The target is UPF0102 protein AAur_2443.

Target sequence: MVVMRAKDLLGRSGEALAADFLENQGMRIVDRNWRCPDGEIDIVAIDGDTLVVAEVKTRKSLDYGHPFEAVDAAKLARLHRLSSSWCRQHQLNAPRRRIDVVSVIDNGVVEPQLEHLRGVC

Starting binder sequence: MEIEVEVVKDDDDEVVFKVKLESEEIEEAELKFKKKNGRYIVELEVESKDGRRYEYTPSRYIDPDDEEAIKEFLKRNLERFAKAIKRRR

The predicted pose of the binder on its target:
């Protein structure tokens, strides 16, 4: 087995790392980088009976604030509207919905770290 | 922030620490170590005084037997939560 260098691991996108993390938590990723005229969703996933819209934020250090701060009330409202648009486009009935934040801490030197805040509302 | 912890559950499935703190923003917090496949999954649950609940999963492993590491983790993360909750007022 060839040991990968830290530089090689840092080449993966924060969104790809977040998606892998959520799958390891038991969620099923059903869409990524979905766009419509009203905005975009980074990740759409299913966690049991709940549709999850996950916002991904890449930061250089933990000192840049809490993942809870990544989504203010205006963004939260927009993400809820986008989740409804996504469901309509995909003809999916999802009465239970949740918005999550995944922070990817990547300073370019060490392996990225991820934190996950479930249910920011 | 001054943090004290008390083990309130310790069985084959999980270890749960109740967090004792005085905070204007946080009502309750619990740190749970859920056993899966010989490892612990760590979850910090926070209830704010305005009634919202948050579930936070850190990226790094914390040893449930290392009380000093647990207190340091809780102090750092609960201070971050309190600060974020205060900014939303």
């Amino acid at each position: 087995m060839v040991v990968m260098r830290a530089k090689d691991l840092l080449g993966r996108s924060g969104e790809a790392l977040a998606a892998d993390f959520l799958e390891n938590q038991g969620m099923r990723i059903v869409d990524r980088n979905w766009r419509c005229p009203d905005g975009e969703i980074d990740i759409v996933a299913i966690d049991g009976d709940t549709l999850v819209v996950a916002e991904v934020k890449t930061r250089k250090s933990l000192d840049y604030g809490h993942p809870f701060e990544a989504v203010d009330a205006a963004k939260l409202a927009r993400l809820h509207r986008l989740s409804s648009s996504w469901c309509r486009q995909h003809q999916l009935n999802a009465p239970r919905r949740r918005i999550d934040v995944v922070s990817v801490i990547d300073n370019g030197v060490v392996e990225p770290q991820l934190e996950h805040l479930r249910g920011v509302c | 922030m001054e943090i004290e912890v008390e083990v309130v559950k310790d069985d084959d499935d999980e270890v749960v620490f109740k967090v004792k703190l005085e905070s204007e923003e946080i009502e309750e917090a619990e740190l749970k170590f859920k056993k899966k496949n010989g490892r612990y999954i760590v979850e910090l649950e926070v209830e704010s005084k305005d009634g919202r609940r948050y579930e936070y999963t850190p990226s790094r492993y914390i040893d449930p037997d290392d009380e000093e590491a647990i207190k340091e983790f809780l102090k750092r993360n609960l201070e971050r939560f309190a600060k974020a909750i205060k900014r939303r007022r």

All structures and all changes in binding described here are computed predictions; none has been measured.

The first variant carries p.Arg60Gly and p.Arg88Leu. In the binder's loop, Arg60 lies against target Gln113; on its helix, Arg88 lies against target Phe68. Predicted affinity increases, and the variant becomes the template. Gly60 has no steady contact, and neighbouring Ser59 loses its hydrogen bonds with target Leu114, but Leu88 now reaches target Phe68, Asp72, Ala73 and Leu76. A hydrophobic side chain probably suits this largely nonpolar patch better than a charged one, although the two mutations are not separated.

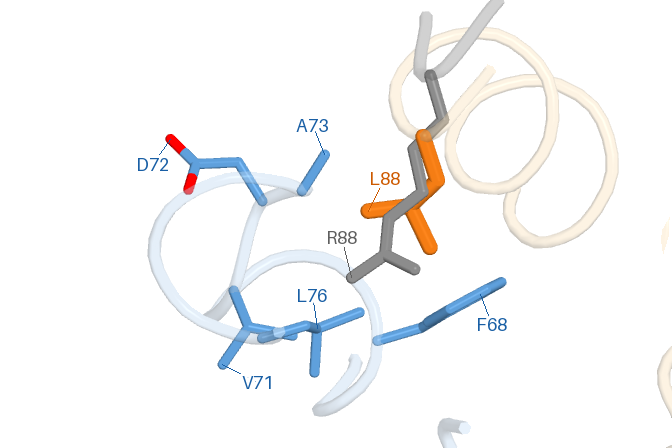
Close-up of p.Arg88Leu with target Phe68, Val71, Asp72, Ala73 and Leu76; the old side chain is gray, the new one orange and the target's residues blue. Each close-up shows one of several predicted models, with close polar atoms joined by dashes; the text goes by what most predictions agree on, which may be fewer bonds.

The next variant combines p.Ser59Thr in the loop with p.Arg80Lys on the helix. Ser59 touches and hydrogen-bonds target Gln113, while Arg80 touches target His66 and forms a salt bridge with target Glu69. Predicted affinity is essentially unchanged, so the template stays. Thr59 keeps the hydrogen bond and adds contacts with target Leu62 and Glu115; Lys80 keeps His66 but not the salt bridge. Both substitutions are conservative, retaining a hydroxyl and a positive charge, which may be why so little changes.

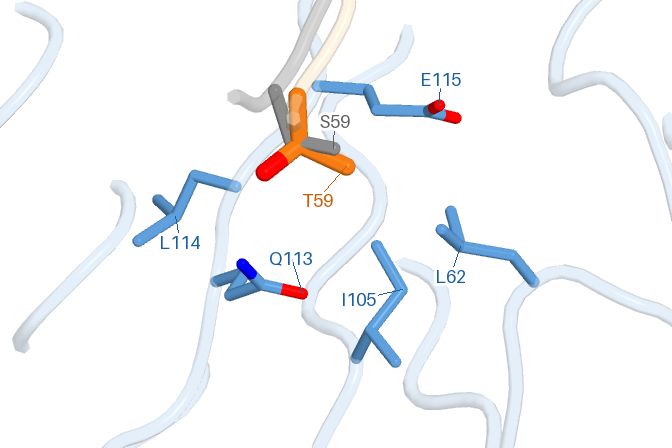
Close-up of p.Ser59Thr with target Leu62, Ile105, Gln113, Leu114 and Glu115.

Four mutations follow together: p.Ser48Ala, p.Ser59Thr, p.Arg80Gly and p.Phe81Ile. Ser48, on a strand, has no steady target contact, and Ser59 and Arg80 have the roles just described. Phe81, on the helix, lies against target His66, Phe68 and Leu117. This variant scores below the template, which is kept. Thr59 now meets only target Glu115, Gly80 has just slight contact with His66 and Glu69, and Ile81 only grazes His66. The lost side-chain contact on the helix is a likely contributor, but the group cannot be divided.

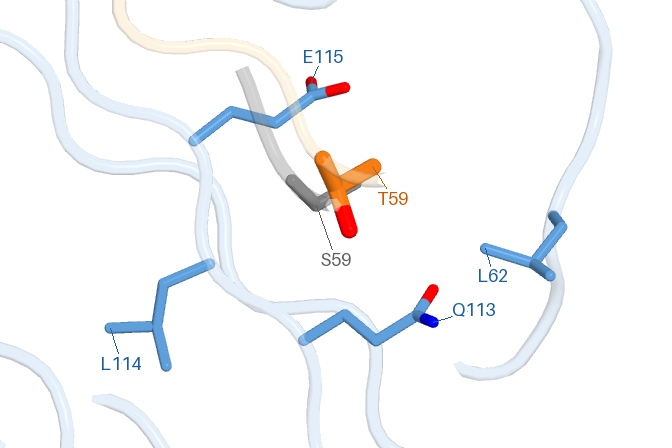
Close-up of p.Ser59Thr with target Leu62, Gln113, Leu114 and Glu115.

On the binder's fifth strand, p.Arg53Tyr and p.Pro58Ala are introduced. Arg53 makes only slight contact with target Gly119, as does Pro58 with target Leu114 and Glu115. The pair is expected to hurt binding badly, and the template is retained. The model no longer places the binder with confidence, so no new contacts can be read, and the modest old ones do not explain so large a drop.

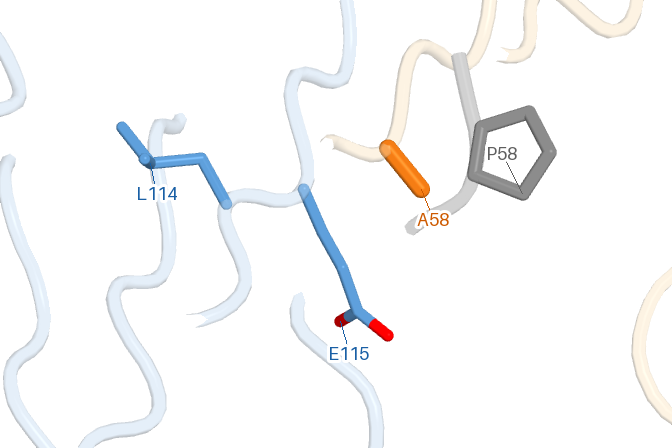
Close-up of p.Pro58Ala with target Leu114 and Glu115.

The same strand receives p.Tyr54Phe and p.Glu55Lys. Tyr54 touches target Phe68, Gly119 and Val120; Glu55 pairs backbone to backbone with target Arg118 and also forms a salt bridge with it. Predicted affinity hardly moves, and the template stands. Phe54 shifts to target Leu117. Lys55 keeps the backbone pairing but brings a like charge close to Arg118, normally an unfavourable exchange. The surviving backbone bond may soften the cost, though the contacts do not settle the matter.

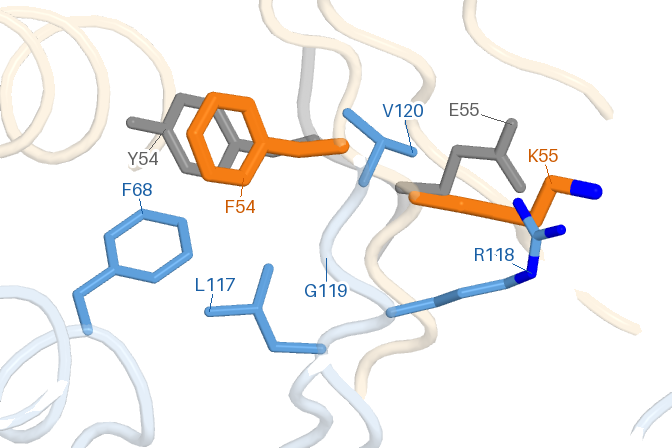
Close-up of p.Tyr54Phe and p.Glu55Lys with target Phe68, Leu117, Arg118, Gly119 and Val120.

Another group joins p.Tyr56Leu on the strand to p.Phe81Tyr, p.Ala84Pro and p.Leu88Gln on the helix. Tyr56 touches target His66, Pro67 and Glu115, with a hydrogen bond to Glu115. Phe81 covers His66, Phe68 and Leu117, Ala84 sits against Phe68, and Leu88 fills the Phe68, Asp72, Ala73 and Leu76 patch. Predicted affinity is far lower, and the template does not change. No confident placement remains to compare. Proline commonly disrupts helices, so p.Ala84Pro is a plausible contributor, but nothing isolates it.

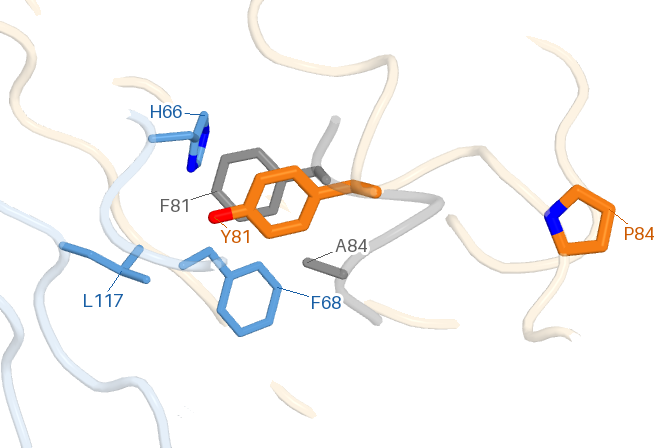
Close-up of p.Phe81Tyr and p.Ala84Pro with target His66, Phe68 and Leu117.

The variant with p.Glu55Ile and p.Arg80His alters two residues that form salt bridges, Glu55 with target Arg118 and Arg80 with target Glu69. It scores above the template and replaces it. Ile55 keeps both its contact and its backbone pairing with Arg118, while His80 still touches target His66 and hydrogen-bonds Glu69. Neither salt bridge appears essential in the model, but these contacts do not show where the gain comes from.

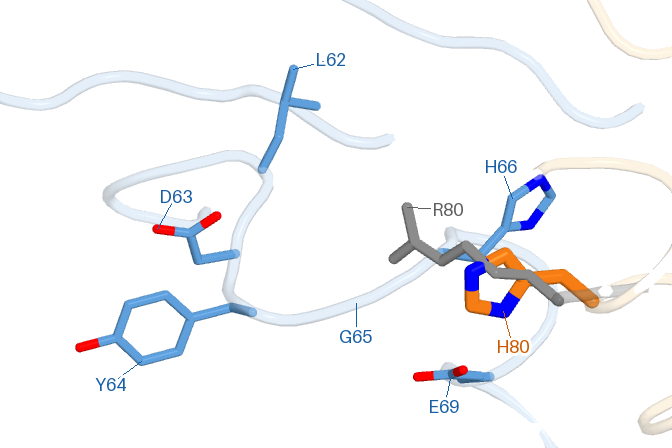
Close-up of p.Arg80His with target Leu62, Asp63, Tyr64, Gly65, His66 and Glu69.

Around the end of strand five and the loop, p.Arg52His, p.Tyr56Phe, p.Pro58Ser and p.Ser59Thr are combined. Arg52 grazes target Cys121, Tyr56 has the contacts given above, Pro58 slightly touches target Leu114 and Glu115, and Ser59 rests on target Gln113. The group is expected to help, and becomes the template. His52 hydrogen-bonds the backbone of target Gly119. Phe56 gives up its hydrogen bond but adds Leu117, and Ser58 is little different from proline. Thr59 touches target Phe21 and gains both backbone and side-chain hydrogen bonds to Leu114's backbone. These added hydrogen bonds may account for part of the predicted gain.

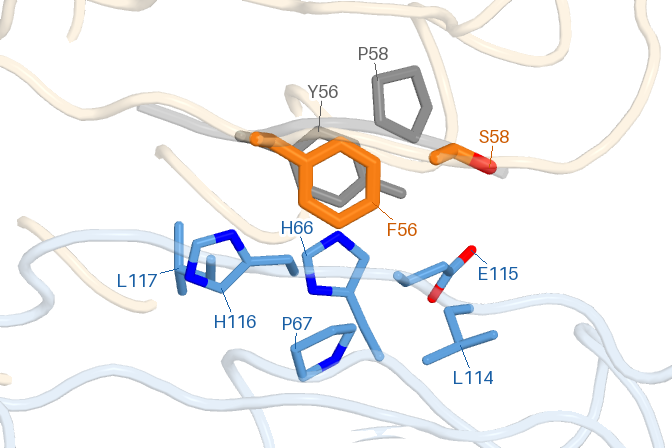
Close-up of p.Tyr56Phe and p.Pro58Ser with target His66, Pro67, Leu114, Glu115, His116 and Leu117.

Next come p.Gly60Arg, which restores the original loop residue, and two helix mutations, p.His80Gly and p.Ala84Gly. Gly60 grazes target Gln113, His80 touches target His66 and Glu69 with a hydrogen bond to the latter, and Ala84 lies on target Phe68. Predicted affinity is higher, and all three mutations are carried forward. Arg60 spans target Leu62 and Gln113. The glycines have only slight contacts, yet nearby Asn77 now meets His66 and Ile85 meets Phe68. Smaller side chains possibly give these neighbours room.

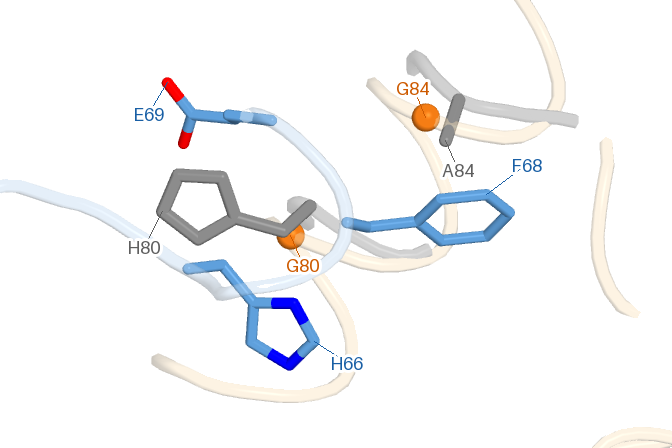
Close-up of p.His80Gly and p.Ala84Gly with target His66, Phe68 and Glu69.

Two helix positions change in the variant with p.Phe81Arg and p.Arg87Lys. Phe81 lies against target His66, Phe68 and Leu117, and the side chain of Arg87 hydrogen-bonds the backbone of target Glu69. Predicted affinity decreases sharply; the template is unaltered. Arg81 only brushes Phe68 and Leu117, Lys87 loses its hydrogen bond, and binder residues Tyr54 and Ile85 lose contact with Phe68. A charged side chain is probably a poor match for these hydrophobic target residues, though p.Arg87Lys may also matter.

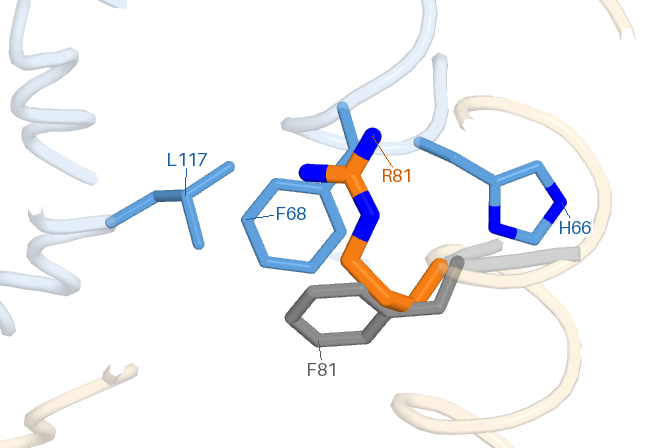
Close-up of p.Phe81Arg with target His66, Phe68 and Leu117.

One variant spreads p.Tyr54Phe, p.Arg60His and p.Asn77Gln over strand, loop and helix. Tyr54 touches target Phe68 and Val120, Arg60 touches Leu62 and Gln113, and Asn77 touches and hydrogen-bonds target His66. It scores far below the template, which remains. Phe54 keeps its contacts, His60 drops Leu62 but hydrogen-bonds Gln113, and Gln77 retains its interactions with His66. Arg87 loses its hydrogen bond to Glu69, but the contacts as a whole do not explain the size of the fall.

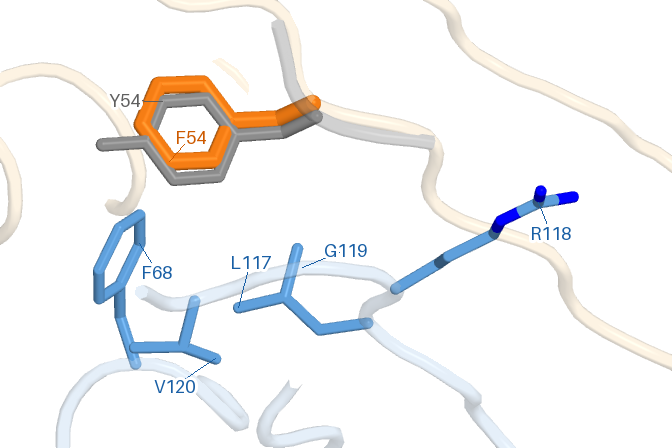
Close-up of p.Tyr54Phe with target Phe68, Leu117, Arg118, Gly119 and Val120.

Strand five is revisited with p.His52Tyr and p.Phe56Ile. In the current template His52 has no steady target contact, whereas Phe56 covers target His66, Pro67 and Glu115. The pair is expected to hurt, and is not adopted. Tyr52 also finds no steady contact; Ile56 keeps Pro67 and gains Leu117 but leaves His66 and Glu115. Loss of the aromatic ring is a reasonable suspect.

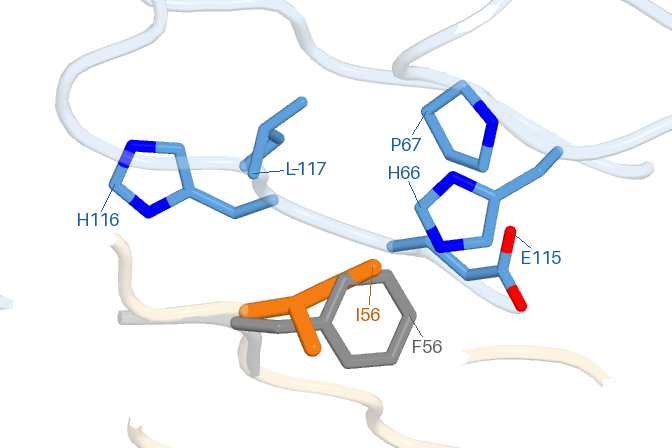
Close-up of p.Phe56Ile with target His66, Pro67, Glu115, His116 and Leu117.

A broader set contains p.Ser58Glu, p.Arg76His, p.Ile85Leu and p.Leu88Ala. Ser58 grazes target Leu114 and Glu115. On the helix, Arg76 touches Leu62 and His66, hydrogen-bonds the backbone of Gly65 and forms a salt bridge with Glu115; Ile85 meets Phe68, and Leu88 fills its usual patch. Predicted affinity is much lower, leaving the template in place. Glu58 sits near the like charge of Glu115, His76 merely grazes His66, Leu85 keeps Phe68, and Ala88 has only slight contacts. Charge repulsion and lost helix contacts could both contribute.

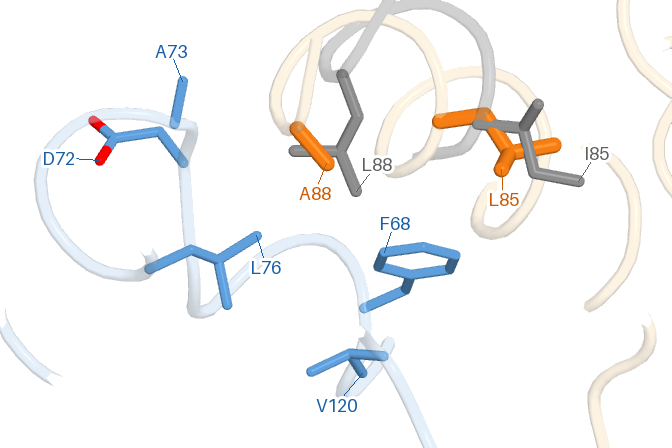
Close-up of p.Leu88Ala and p.Ile85Leu with target Phe68, Asp72, Ala73, Leu76 and Val120.

Adjacent strand residues change in p.Phe56Ile and p.Thr57Ile. Phe56 again covers target His66, Pro67 and Glu115; Thr57 touches target Phe21 and pairs through its backbone with His116. The variant scores below the template and is set aside. Ile57 preserves both interactions, while Ile56 retains only Pro67. The smaller, non-aromatic residue at 56 is the likelier weakness.

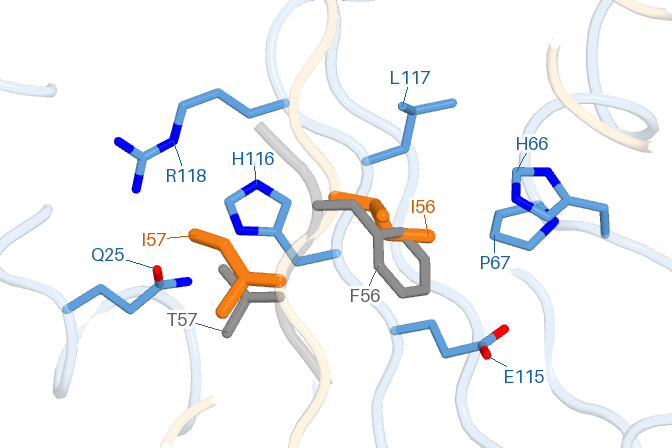
Close-up of p.Phe56Ile and p.Thr57Ile with target Gln25, His66, Pro67, Glu115, His116, Leu117 and Arg118.

The following variant has p.Ile55Ala, p.Phe56Tyr and p.Phe81Ile. Ile55 pairs through its backbone with target Arg118, Phe56 covers His66, Pro67 and Glu115, and Phe81 covers His66, Phe68 and Leu117. Predicted affinity increases, and this becomes the template. Ala55 keeps the backbone pairing, Tyr56 regains a hydrogen bond to Glu115 while leaving His66 and Pro67, and Ile81 holds all three of Phe81's contacts. The restored polar interaction may help, but the three effects are not separable.

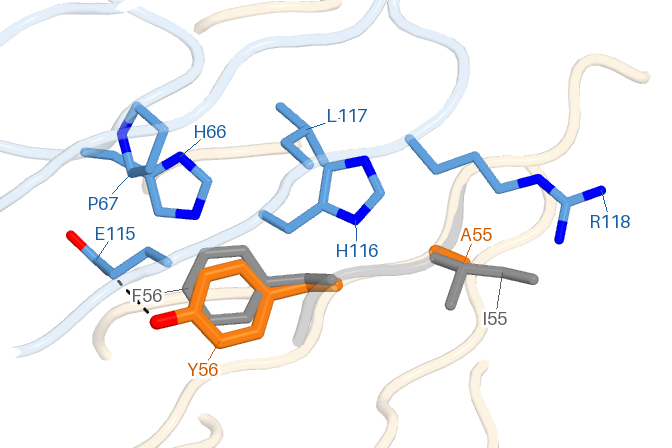
Close-up of p.Phe56Tyr and p.Ile55Ala with target His66, Pro67, Glu115, His116, Leu117 and Arg118.

Against that template, p.Tyr54Phe, p.Tyr56Phe, p.Arg76Gln and p.Ile81Met are made together. Tyr54 touches target Phe68, Gly119 and Val120; Tyr56 hydrogen-bonds Glu115; Arg76 contacts His66, hydrogen-bonds Gly65's backbone and forms a salt bridge with Glu115; Ile81 lies on His66, Phe68 and Leu117. Predicted affinity falls steeply, and the template is kept. Phe54 is unchanged in contact, Phe56 regains His66 and Pro67 without the hydrogen bond, Gln76 has no steady contact, and Met81 loses Leu117. Removing Arg76's positive charge beside Glu115 is a likely part of the loss.

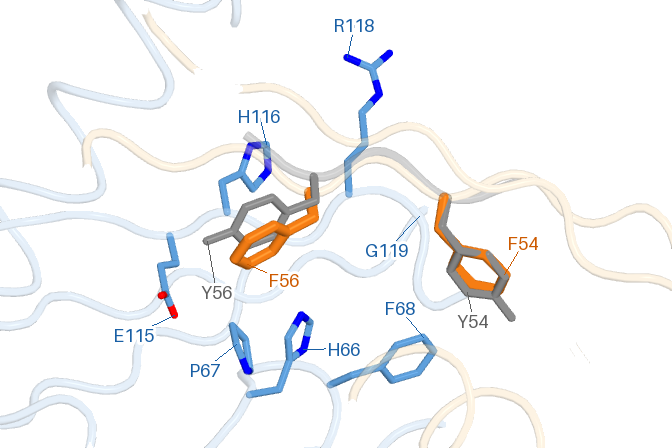
Close-up of p.Tyr54Phe and p.Tyr56Phe with target His66, Pro67, Phe68, Glu115, His116, Arg118 and Gly119.

The best design overall is therefore the variant with Ala55, Tyr56 and Ile81, whose predicted affinity is far higher than that of the starting binder.

Final binder sequence: MEIEVEVVKDDDDEVVFKVKLESEEIEEAELKFKKKNGRYIVELEVESKDGHRYAYTSTRYIDPDDEEAIKEFLKRNLEGIAKGIKRLR

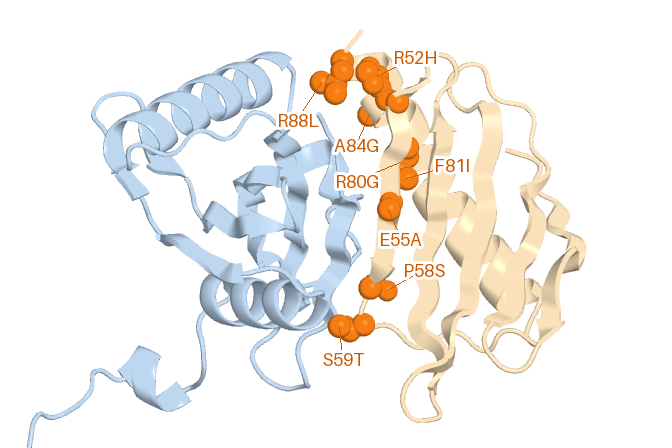
The whole final complex, with the target pale blue, the binder pale orange and the side chains that differ from the start shown as orange spheres.

The predictions favor a binder that sets a hydrophobic helix face against target Phe68, Ala73 and Leu76. Position 88 carries leucine there; glutamine and alanine appear only in much weaker groups. Position 81 needs a hydrophobic residue spanning His66, Phe68 and Leu117. Isoleucine does this in the final design, though it also occurs in a weaker group, while tyrosine, arginine and methionine accompany large losses. At 56 an aromatic residue is favored, tyrosine or phenylalanine, over leucine or isoleucine. Arg76 is best kept for its salt bridge with Glu115. At 55 the side chain is flexible, since the backbone pairing with Arg118 survives every change that was tried there. Threonine at 59 can add hydrogen bonds to Leu114, but its results vary with context. Glycine is tolerated at 80 and 84 in the final design, whereas proline at 84 and an acidic residue at 58, near Glu115, are best avoided. Most of these mutations were tested in groups, so each lesson remains provisional.